Reshaping a nanobody against a Pseudomonas DUF3757 protein

The target is a Pseudomonas protein containing a DUF3757 domain, and the sequence used here may cover only part of it. The site is a set of strands and neighboring loops with a mix of charged, polar and hydrophobic side chains.

Target sequence: MTMEIKKVSAGIIAMLAVVGNAYATTMTCPAVASISQTKEGSGYAYVASAPDAKRWVGENPMAADDDLKKVHFKMASIQKEFVACDYEGKDDAAVRMSLKVMAKPVGKAWTGSICKNVSESVCTFE

The binder is a 113-residue nanobody, numbered sequentially rather than by an antibody scheme.

Starting binder: QVQLVESGGGLVQPGRSLRLSCAASGYSDLRRFMAWYRQAPGKQRELVASIRRRGTTKYADSVKGRFTISRDNGKNTVYLQMNSLKPEDTAVYYCNVLFIDYWGQGTQVTVSS

The two are predicted to dock like this:
Amino acid sequence: MTMEIKKVSAGIIAMLAVVGNAYATTMTCPAVASISQTKEGSGYAYVASAPDAKRWVGENPMAADDDLKKVHFKMASIQKEFVACDYEGKDDAAVRMSLKVMAKPVGKAWTGSICKNVSESVCTFE
Amino acid sequence: QVQLVESGGGLVQPGRSLRLSCAASGYSDLRRFMAWYRQAPGKQRELVASIRRRGTTKYADSVKGRFTISRDNGKNTVYLQMNSLKPEDTAVYYCNVLFIDYWGQGTQVTVSS
Repeated sequence: MTMEIKKVSAGIIAMLAVVGNAYATTMTCPAVASISQTKEGSGYAYVASAPDAKRWVGENPMAADDDLKKVHFKMASIQKEFVACDYEGKDDAAVRMSLKVMAKPVGKAWTGSICKNVSESVCTFE
Repeated sequence: QVQLVESGGGLVQPGRSLRLSCAASGYSDLRRFMAWYRQAPGKQRELVASIRRRGTTKYADSVKGRFTISRDNGKNTVYLQMNSLKPEDTAVYYCNVLFIDYWGQGTQVTVSS
């Protein structure tokens, strides 16, 4: 019974994992507020959390320290091996993040592999 | 979809010139930033030159005055004119127009007598 309870708990964990797989993780680009920056050489590196212990990453050797405070989401782009997220703002501020994942667009906001919107929450993919 | 193709490398004698090209396709907004990197044997990949949409450039100290980065926004192409080449410029040269961890095969430049 104890081992069967652990198997049921592992089965529940497997069911939760199967439920996670059955409900493909719907994703969006990171909100600007969730993006962290670190000084890297003469510019900046950017990181944000993603599902499954993955991370959105970006870097710009020409970035200023306040670029991240100036940018807003512009678009998501789905490529063969990654998704890219573009953020733009005043004074040529620009941030680009990528996640190495094979993804497909979800919802009606996409034109092919491109989703332009004021809010990243509209540009969903899985 | 996205593809990066570097070309123009070769074997040349010190003091000569080469012009590198990088054609990028499959991504809608490639014109924000463009750069050339290089990787010599046993070394990490390093920034050589970068150019903003407005034309502002930045160069590594070791190439300043000898190399010129330029871009053709209509063709999503970036160029590197390399003059007065030295043996220390020997490396594989890579373009980066996406500023993400996605790289082409590069183009070999070998400067040797």

All structures and binding effects here are computed predictions, not measurements. Each step mutates the best binder so far, the incumbent, and is judged against it.

1. What does D101Q do in CDR3, where the binder's Asp101 forms a salt bridge with the target's Lys100? The score hardly moves, and the incumbent stays. Gln101 only grazes the target's Val57 and Ser98, so the bridge appears dispensable, perhaps because water competes well for both charges.

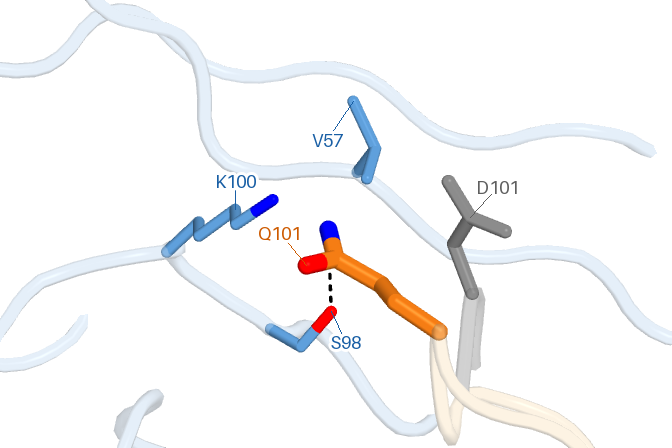
D101Q near target Val57, Ser98 and Lys100, with the old side chain gray, the new one orange and target residues blue. Only one of the repeated predictions is pictured each time, with dashes for its possible hydrogen bonds; only those that persist from model to model count as bonds in the text.

2. How do I100V and Y102F fare? The binder's Ile100 lies against the target's Phe82, Arg96 and Ser98, and its Tyr102 also meets Phe82. The pair is predicted to be harmless but no advance, and is dropped. Both replacements keep the same partners, suggesting that this patch can spare a methyl and a hydroxyl.

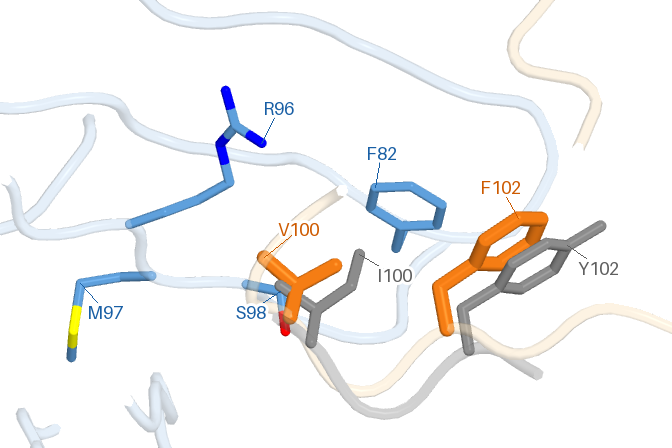
I100V and Y102F beside target Phe82, Arg96 and Ser98.

3. What about R32K, F99S and I100D? The binder's Arg32 touches target Ala94 and pairs with Glu88, Phe99 rests on target Pro61, and Ile100 covers the Phe82 patch. Predicted affinity is far lower. No reliable pose emerges, so contacts cannot explain it, though making two hydrophobic CDR3 residues polar is a plausible cause.

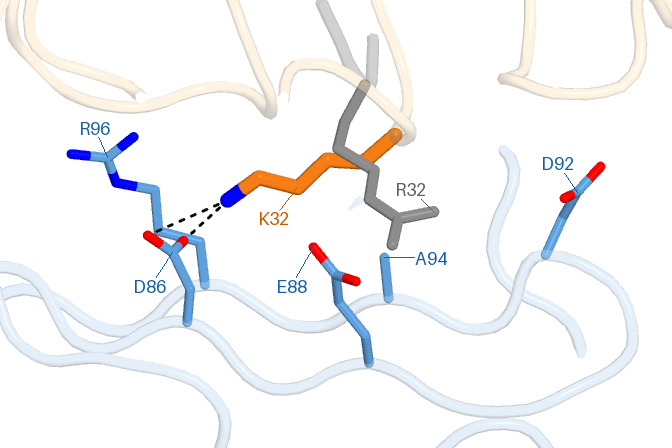
R32K with target Asp86, Glu88, Asp92, Ala94 and Arg96.

4. What happens with R32F alone, which removes that CDR1 salt bridge to the target's Glu88? It is predicted to boost binding and becomes the incumbent. Phe32 lies across the target's Ala94, Val95 and Arg96. A flat ring probably covers this strand better than a flexible, charged chain does.

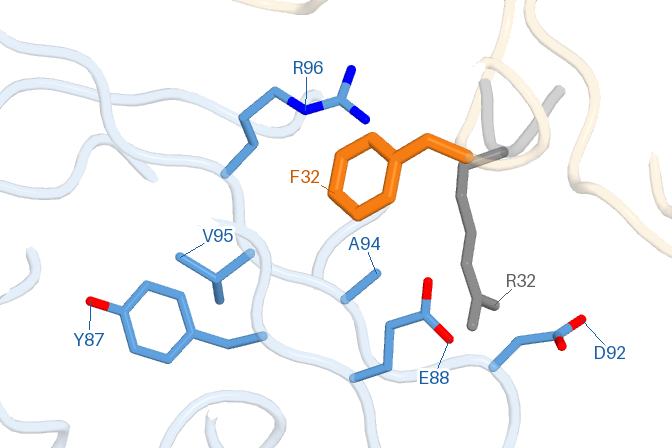
R32F among target Glu88, Ala94, Val95 and Arg96.

5. Where do R53H, K58S and F99G lead? The binder's Arg53 now pairs with target Glu88, Lys58 skims target Ser42, Pro61 and Met62, and Phe99 sits on Pro61. The variant scores level with the incumbent and is set aside. All three new residues make only marginal contact, so the old side chains may contribute little in this pose, unless gains and losses cancel.

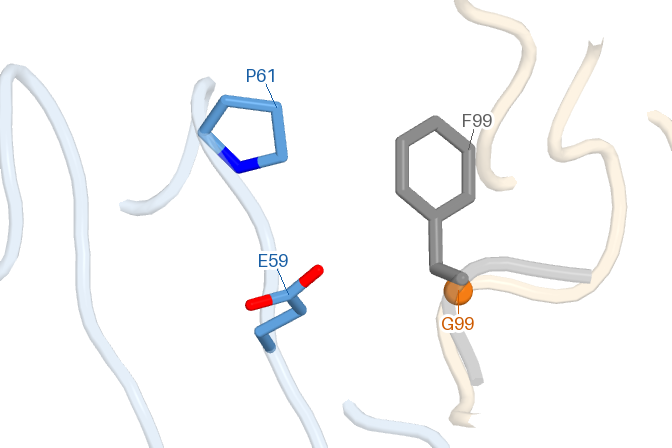
F99G near target Glu59 and Pro61.

6. What comes of S50H, L98M and D101Q? The binder's Ser50 touches target Met62, Leu98 makes a backbone hydrogen bond to target Arg96, and Asp101 pairs with target Lys100. The result is inferior by the score. His50 still meets Met62 and Gln101 bonds to target Glu59, but Met98 has no lasting contact. Since D101Q was neutral earlier, suspicion falls on the other two, especially the lost backbone bond.

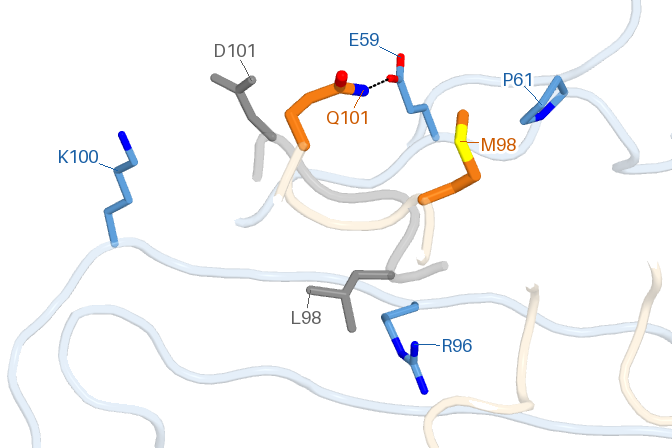
L98M and D101Q with target Glu59, Pro61, Arg96 and Lys100.

7. How does the binder respond to F33G and I100D? Its Phe33 touches target Asn60, Met62 and Ala94, while Ile100 occupies the Phe82 patch. The pair is predicted to be harmful. The pose shifts, Gly33 scarcely reaches Met62, Asp100 disengages, and the binder's N-terminus loses contacts. Aspartate probably suits an aromatic neighbor poorly, but removing the ring may also cost something.

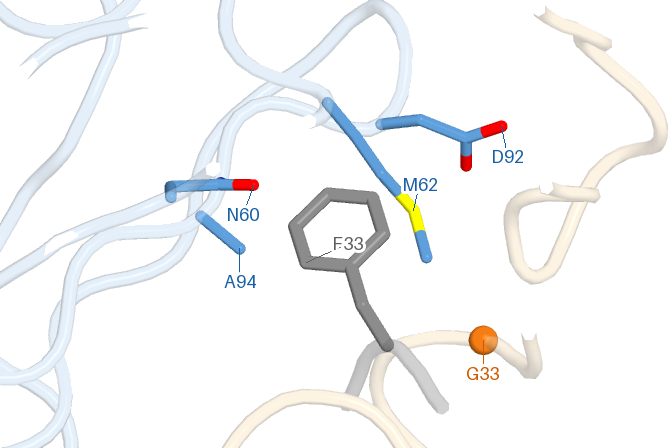
F33G beside target Asn60, Met62 and Ala94.

8. What if D101P replaces the aspartate paired with the target's Lys100? Predicted affinity is essentially unchanged, so the incumbent remains. Pro101 nestles against target Phe82, Ser98 and Lys100, while the binder's Ile100 lets go of Ser98. The new packing seems to roughly balance what is lost.

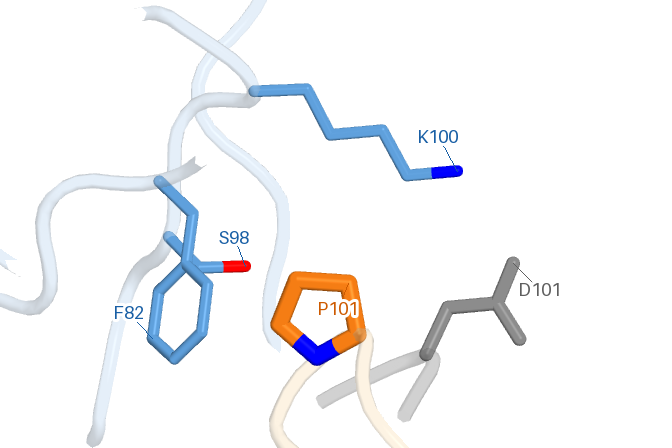
D101P with target Phe82, Ser98 and Lys100.

9. What do L98N and F99S bring, given that the binder's Leu98 bonds through its backbone to target Arg96 and Phe99 leans on target Pro61? They score below the incumbent. Asn98 touches Arg96 without that bond, and Ser99 bonds to the backbone of target Glu59. Glycine at 99 was tolerated in step 5, so losing the ring seems an incomplete explanation, and the missing backbone bond may matter.

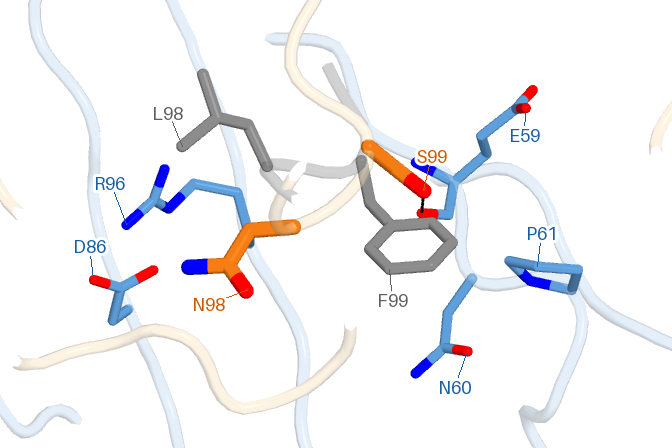
F99S and L98N near target Glu59, Pro61, Asp86 and Arg96.

10. How do Y27Q, D29F and T56F compare? The binder's Tyr27 spans target Ser77, Gln79, Ala84 and Arg96. Asp29 bonds through its backbone to Arg96 but sits near the like-charged Asp86 and Glu88, and Thr56 brushes target Met62. The set is predicted to diminish binding. Phe29 keeps the backbone bond and reaches target Gln79, Phe82 and Ala84, but Gln27 holds nothing steadily and Phe56 stays peripheral. The new rings apparently cannot make up for the tyrosine.

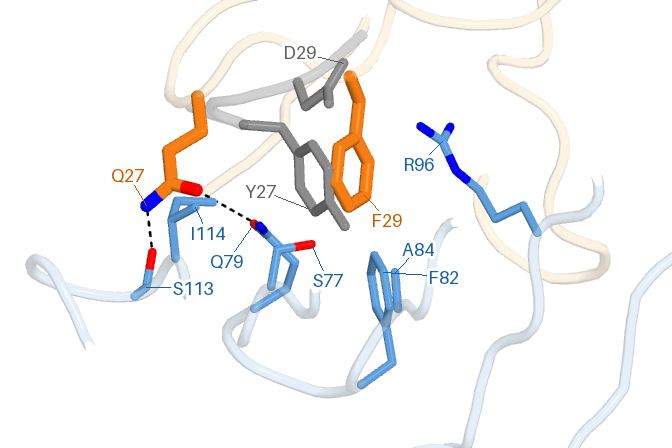
D29F and Y27Q near target Ser77, Gln79, Phe82, Ala84 and Arg96, with the old binder overlaid on the new pose.

11. What is the effect of R52G in CDR2, where the binder's Arg52 contacts target Met62 and Asp92 and bonds to their backbones? It is neutral by the score and is not kept. Gly52 makes only glancing contact, but the binder's Arg53 now touches Asp92 and its Phe33 reaches target Pro61. Neighbors may be compensating.

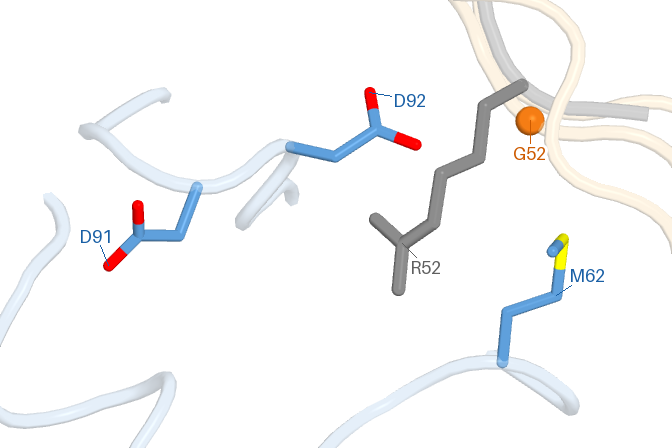
R52G beside target Met62, Asp91 and Asp92.

12. What follows from F33V, R54S and D101P? The binder's Phe33 meets target Asn60, Met62 and Ala94, while Arg54 and Asp101 form salt bridges with target Asp92 and Lys100. Predicted affinity is far higher, and this becomes the incumbent. Val33 keeps Met62, Ser54 hydrogen-bonds to Asp92, and Pro101 sits against target Phe82, Ser98 and Lys100. Proline alone was neutral, so the gain probably needs one or both of the other mutations. Smaller side chains may let the loops settle better.

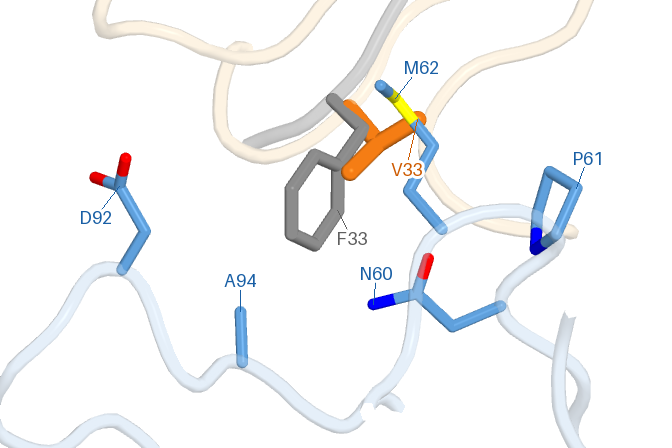
F33V with target Asn60, Pro61, Met62 and Ala94.

13. What about R31I, F32A and K58L? The binder's Arg31 has no stable partner, Phe32 covers target Asp86, Glu88 and Ala94, and Lys58 bonds to target Ser42 and Pro61 while touching Met62. The trio is superior by the score and is carried forward. Ile31 stays unengaged, Ala32 has little contact, and Leu58 rests on Met62. The pose shifts, pairing the binder's Asp29 with target Lys116 and bringing its Phe99 to target Phe82. That rearrangement may outweigh losing a ring that helped in step 4.

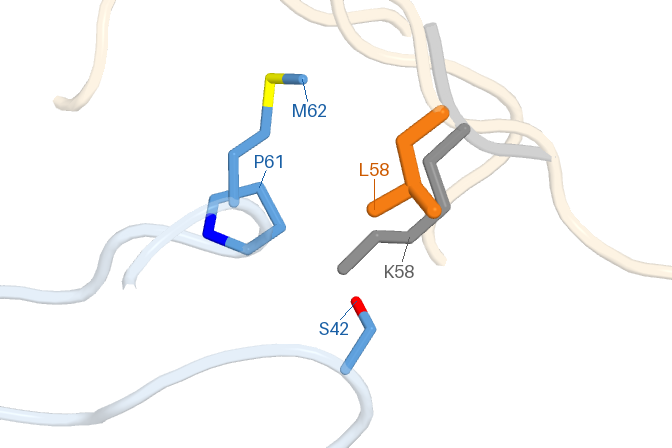
K58L near target Ser42, Pro61 and Met62.

14. How do D29G, S50V and R53K fare? The binder's Asp29 now bridges to target Lys74 and Lys116, Ser50 touches Met62, and Arg53 pairs with target Glu88 while lying near the like-charged Lys74. Predicted affinity is lower. Val50 adds target Pro61 and Lys53 keeps Glu88, but Gly29 makes no steady contact, and the shifted pose takes the binder's Phe99 off Phe82. The aspartate may have been holding the orientation.

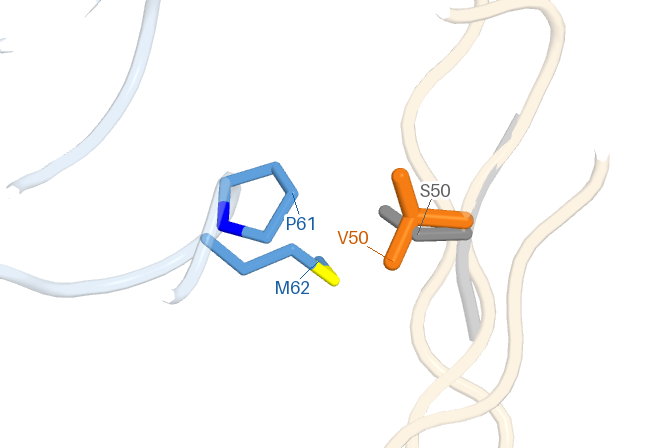
S50V beside target Pro61 and Met62.

15. What happens with S28D, V33E and I100R? The binder's Ser28 grazes target Lys116, Val33 meets target Met62, and Ile100 now lies against target Glu59. The variant scores far below the incumbent. Asp28 still only skims Lys116, Glu33 bonds to target Asn60, and Arg100 just brushes target Phe82, which the binder's Phe99 leaves. None of the new charges forms a salt bridge, so they may shed water for little return.

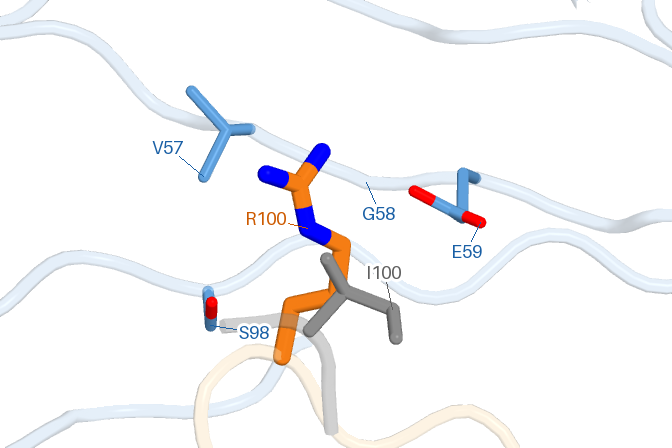
I100R with target Val57, Gly58, Glu59 and Ser98.

16. Where do Y27G, A32I and S50L take the design? The binder's Tyr27 hydrogen-bonds to target Arg96, Ala32 sits lightly by target Glu88 and Ala94, and Ser50 touches Met62. They are predicted to be very harmful. Ile32 reaches target Asp86 and Leu50 adds Pro61, but Gly27 disengages, the pose moves, and the binder's Arg53 loses Glu88. Removing the tyrosine is a likely cause, although crowding at 50 could contribute.

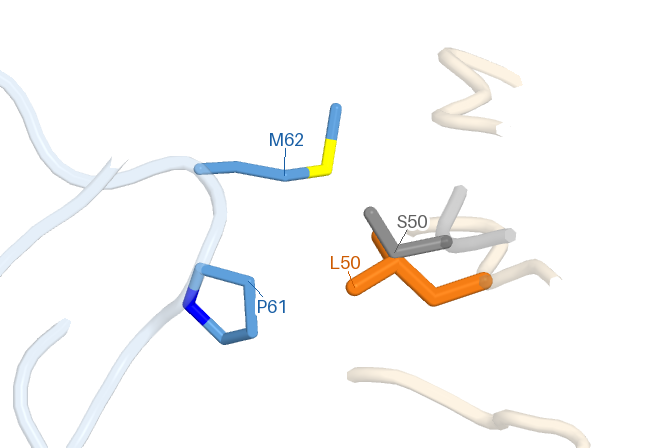
S50L next to target Pro61 and Met62.

17. What do A32F and L98N do, with the binder's Ala32 hardly engaged and its Leu98 against target Asn60 and Arg96? They are predicted to be helpful and give a new incumbent. In a shifted pose, Phe32 spreads over target Asp86, Glu88, Ala94, Val95 and Arg96. Asn98 hydrogen-bonds to Asp86 and makes the backbone bond to Arg96 that it lacked in step 9. The ring's return echoes step 4, but the two mutations cannot be credited separately.

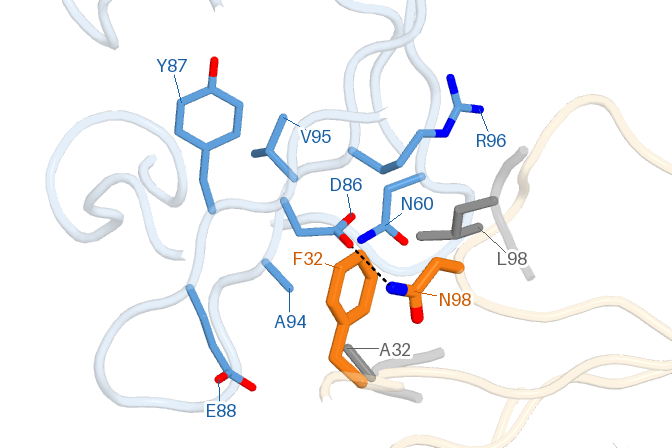
A32F and L98N among target Asp86, Glu88, Ala94, Val95 and Arg96.

18. What comes of G26F and Y27K? The binder's Gly26 skirts target Gln79, while Tyr27 lies on target Ala84 and Asp86 and bonds to the latter. The pair is far inferior by the score. Phe26 merely brushes target Phe82, Lys27 finds no stable partner, and the binder's Ser28, Leu30 and Phe32 lose contacts as the pose shifts. CDR1 probably relies on the tyrosine, the glycine's flexibility, or both.

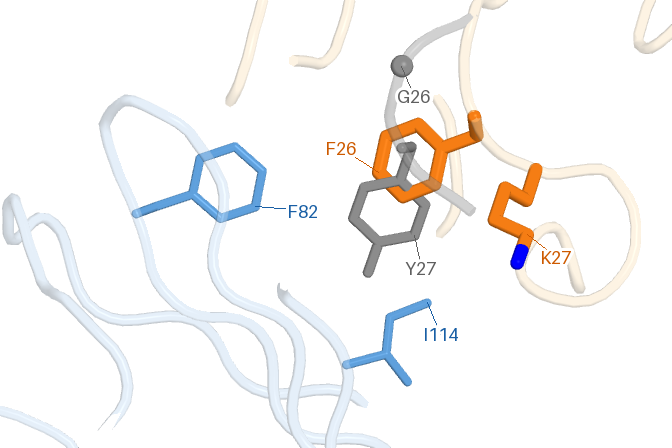
Y27K and G26F near target Phe82 and Ile114, with the old binder overlaid on the new pose.

The best design is the one from step 17, which scores far above the start and has a confidently predicted interface. It carries R31I, R32F, F33V, R54S, K58L, L98N and D101P.

Final binder: QVQLVESGGGLVQPGRSLRLSCAASGYSDLIFVMAWYRQAPGKQRELVASIRRSGTTLYADSVKGRFTISRDNGKNTVYLQMNSLKPEDTAVYYCNVNFIPYWGQGTQVTVSS

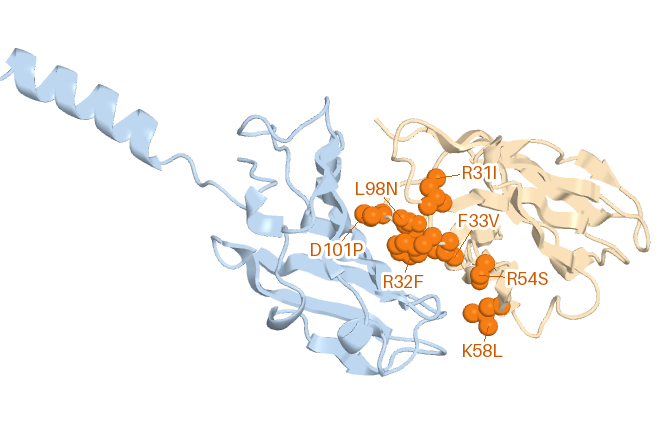
The whole final complex, with the target pale blue, the binder pale orange and side chains that differ from the start as orange spheres.

What does this target want? The predictions favor aromatic CDR1 residues over its strands. The binder's Phe32, covering the target around Ala94 and Arg96, is the only gain isolated by a single mutation. Tyr27 lies on target Ala84 and Asp86, and every variant replacing it scores lower, though always with other mutations present.

In CDR3, the predictions favor a backbone bond to target Arg96, which Asn98 supplies while also reaching Asp86. The target's Phe82 suits hydrophobic or aromatic company from binder positions 100 to 102. By the target's Pro61 and Met62, the preferred designs have modest side chains: Val33, Ser50 and Leu58. Ser54 offers a hydrogen bond to target Asp92.

Salt bridges appear less decisive. The binder's Asp29 and Arg53 pair with target Lys116 and Glu88 in the final model, but those at binder positions 32, 54 and 101 are given up along the way. On the evidence of combined mutations, the predictions argue against replacing Tyr27, putting a charge at 100, using glycine or glutamate at 33, and enlarging Ser50.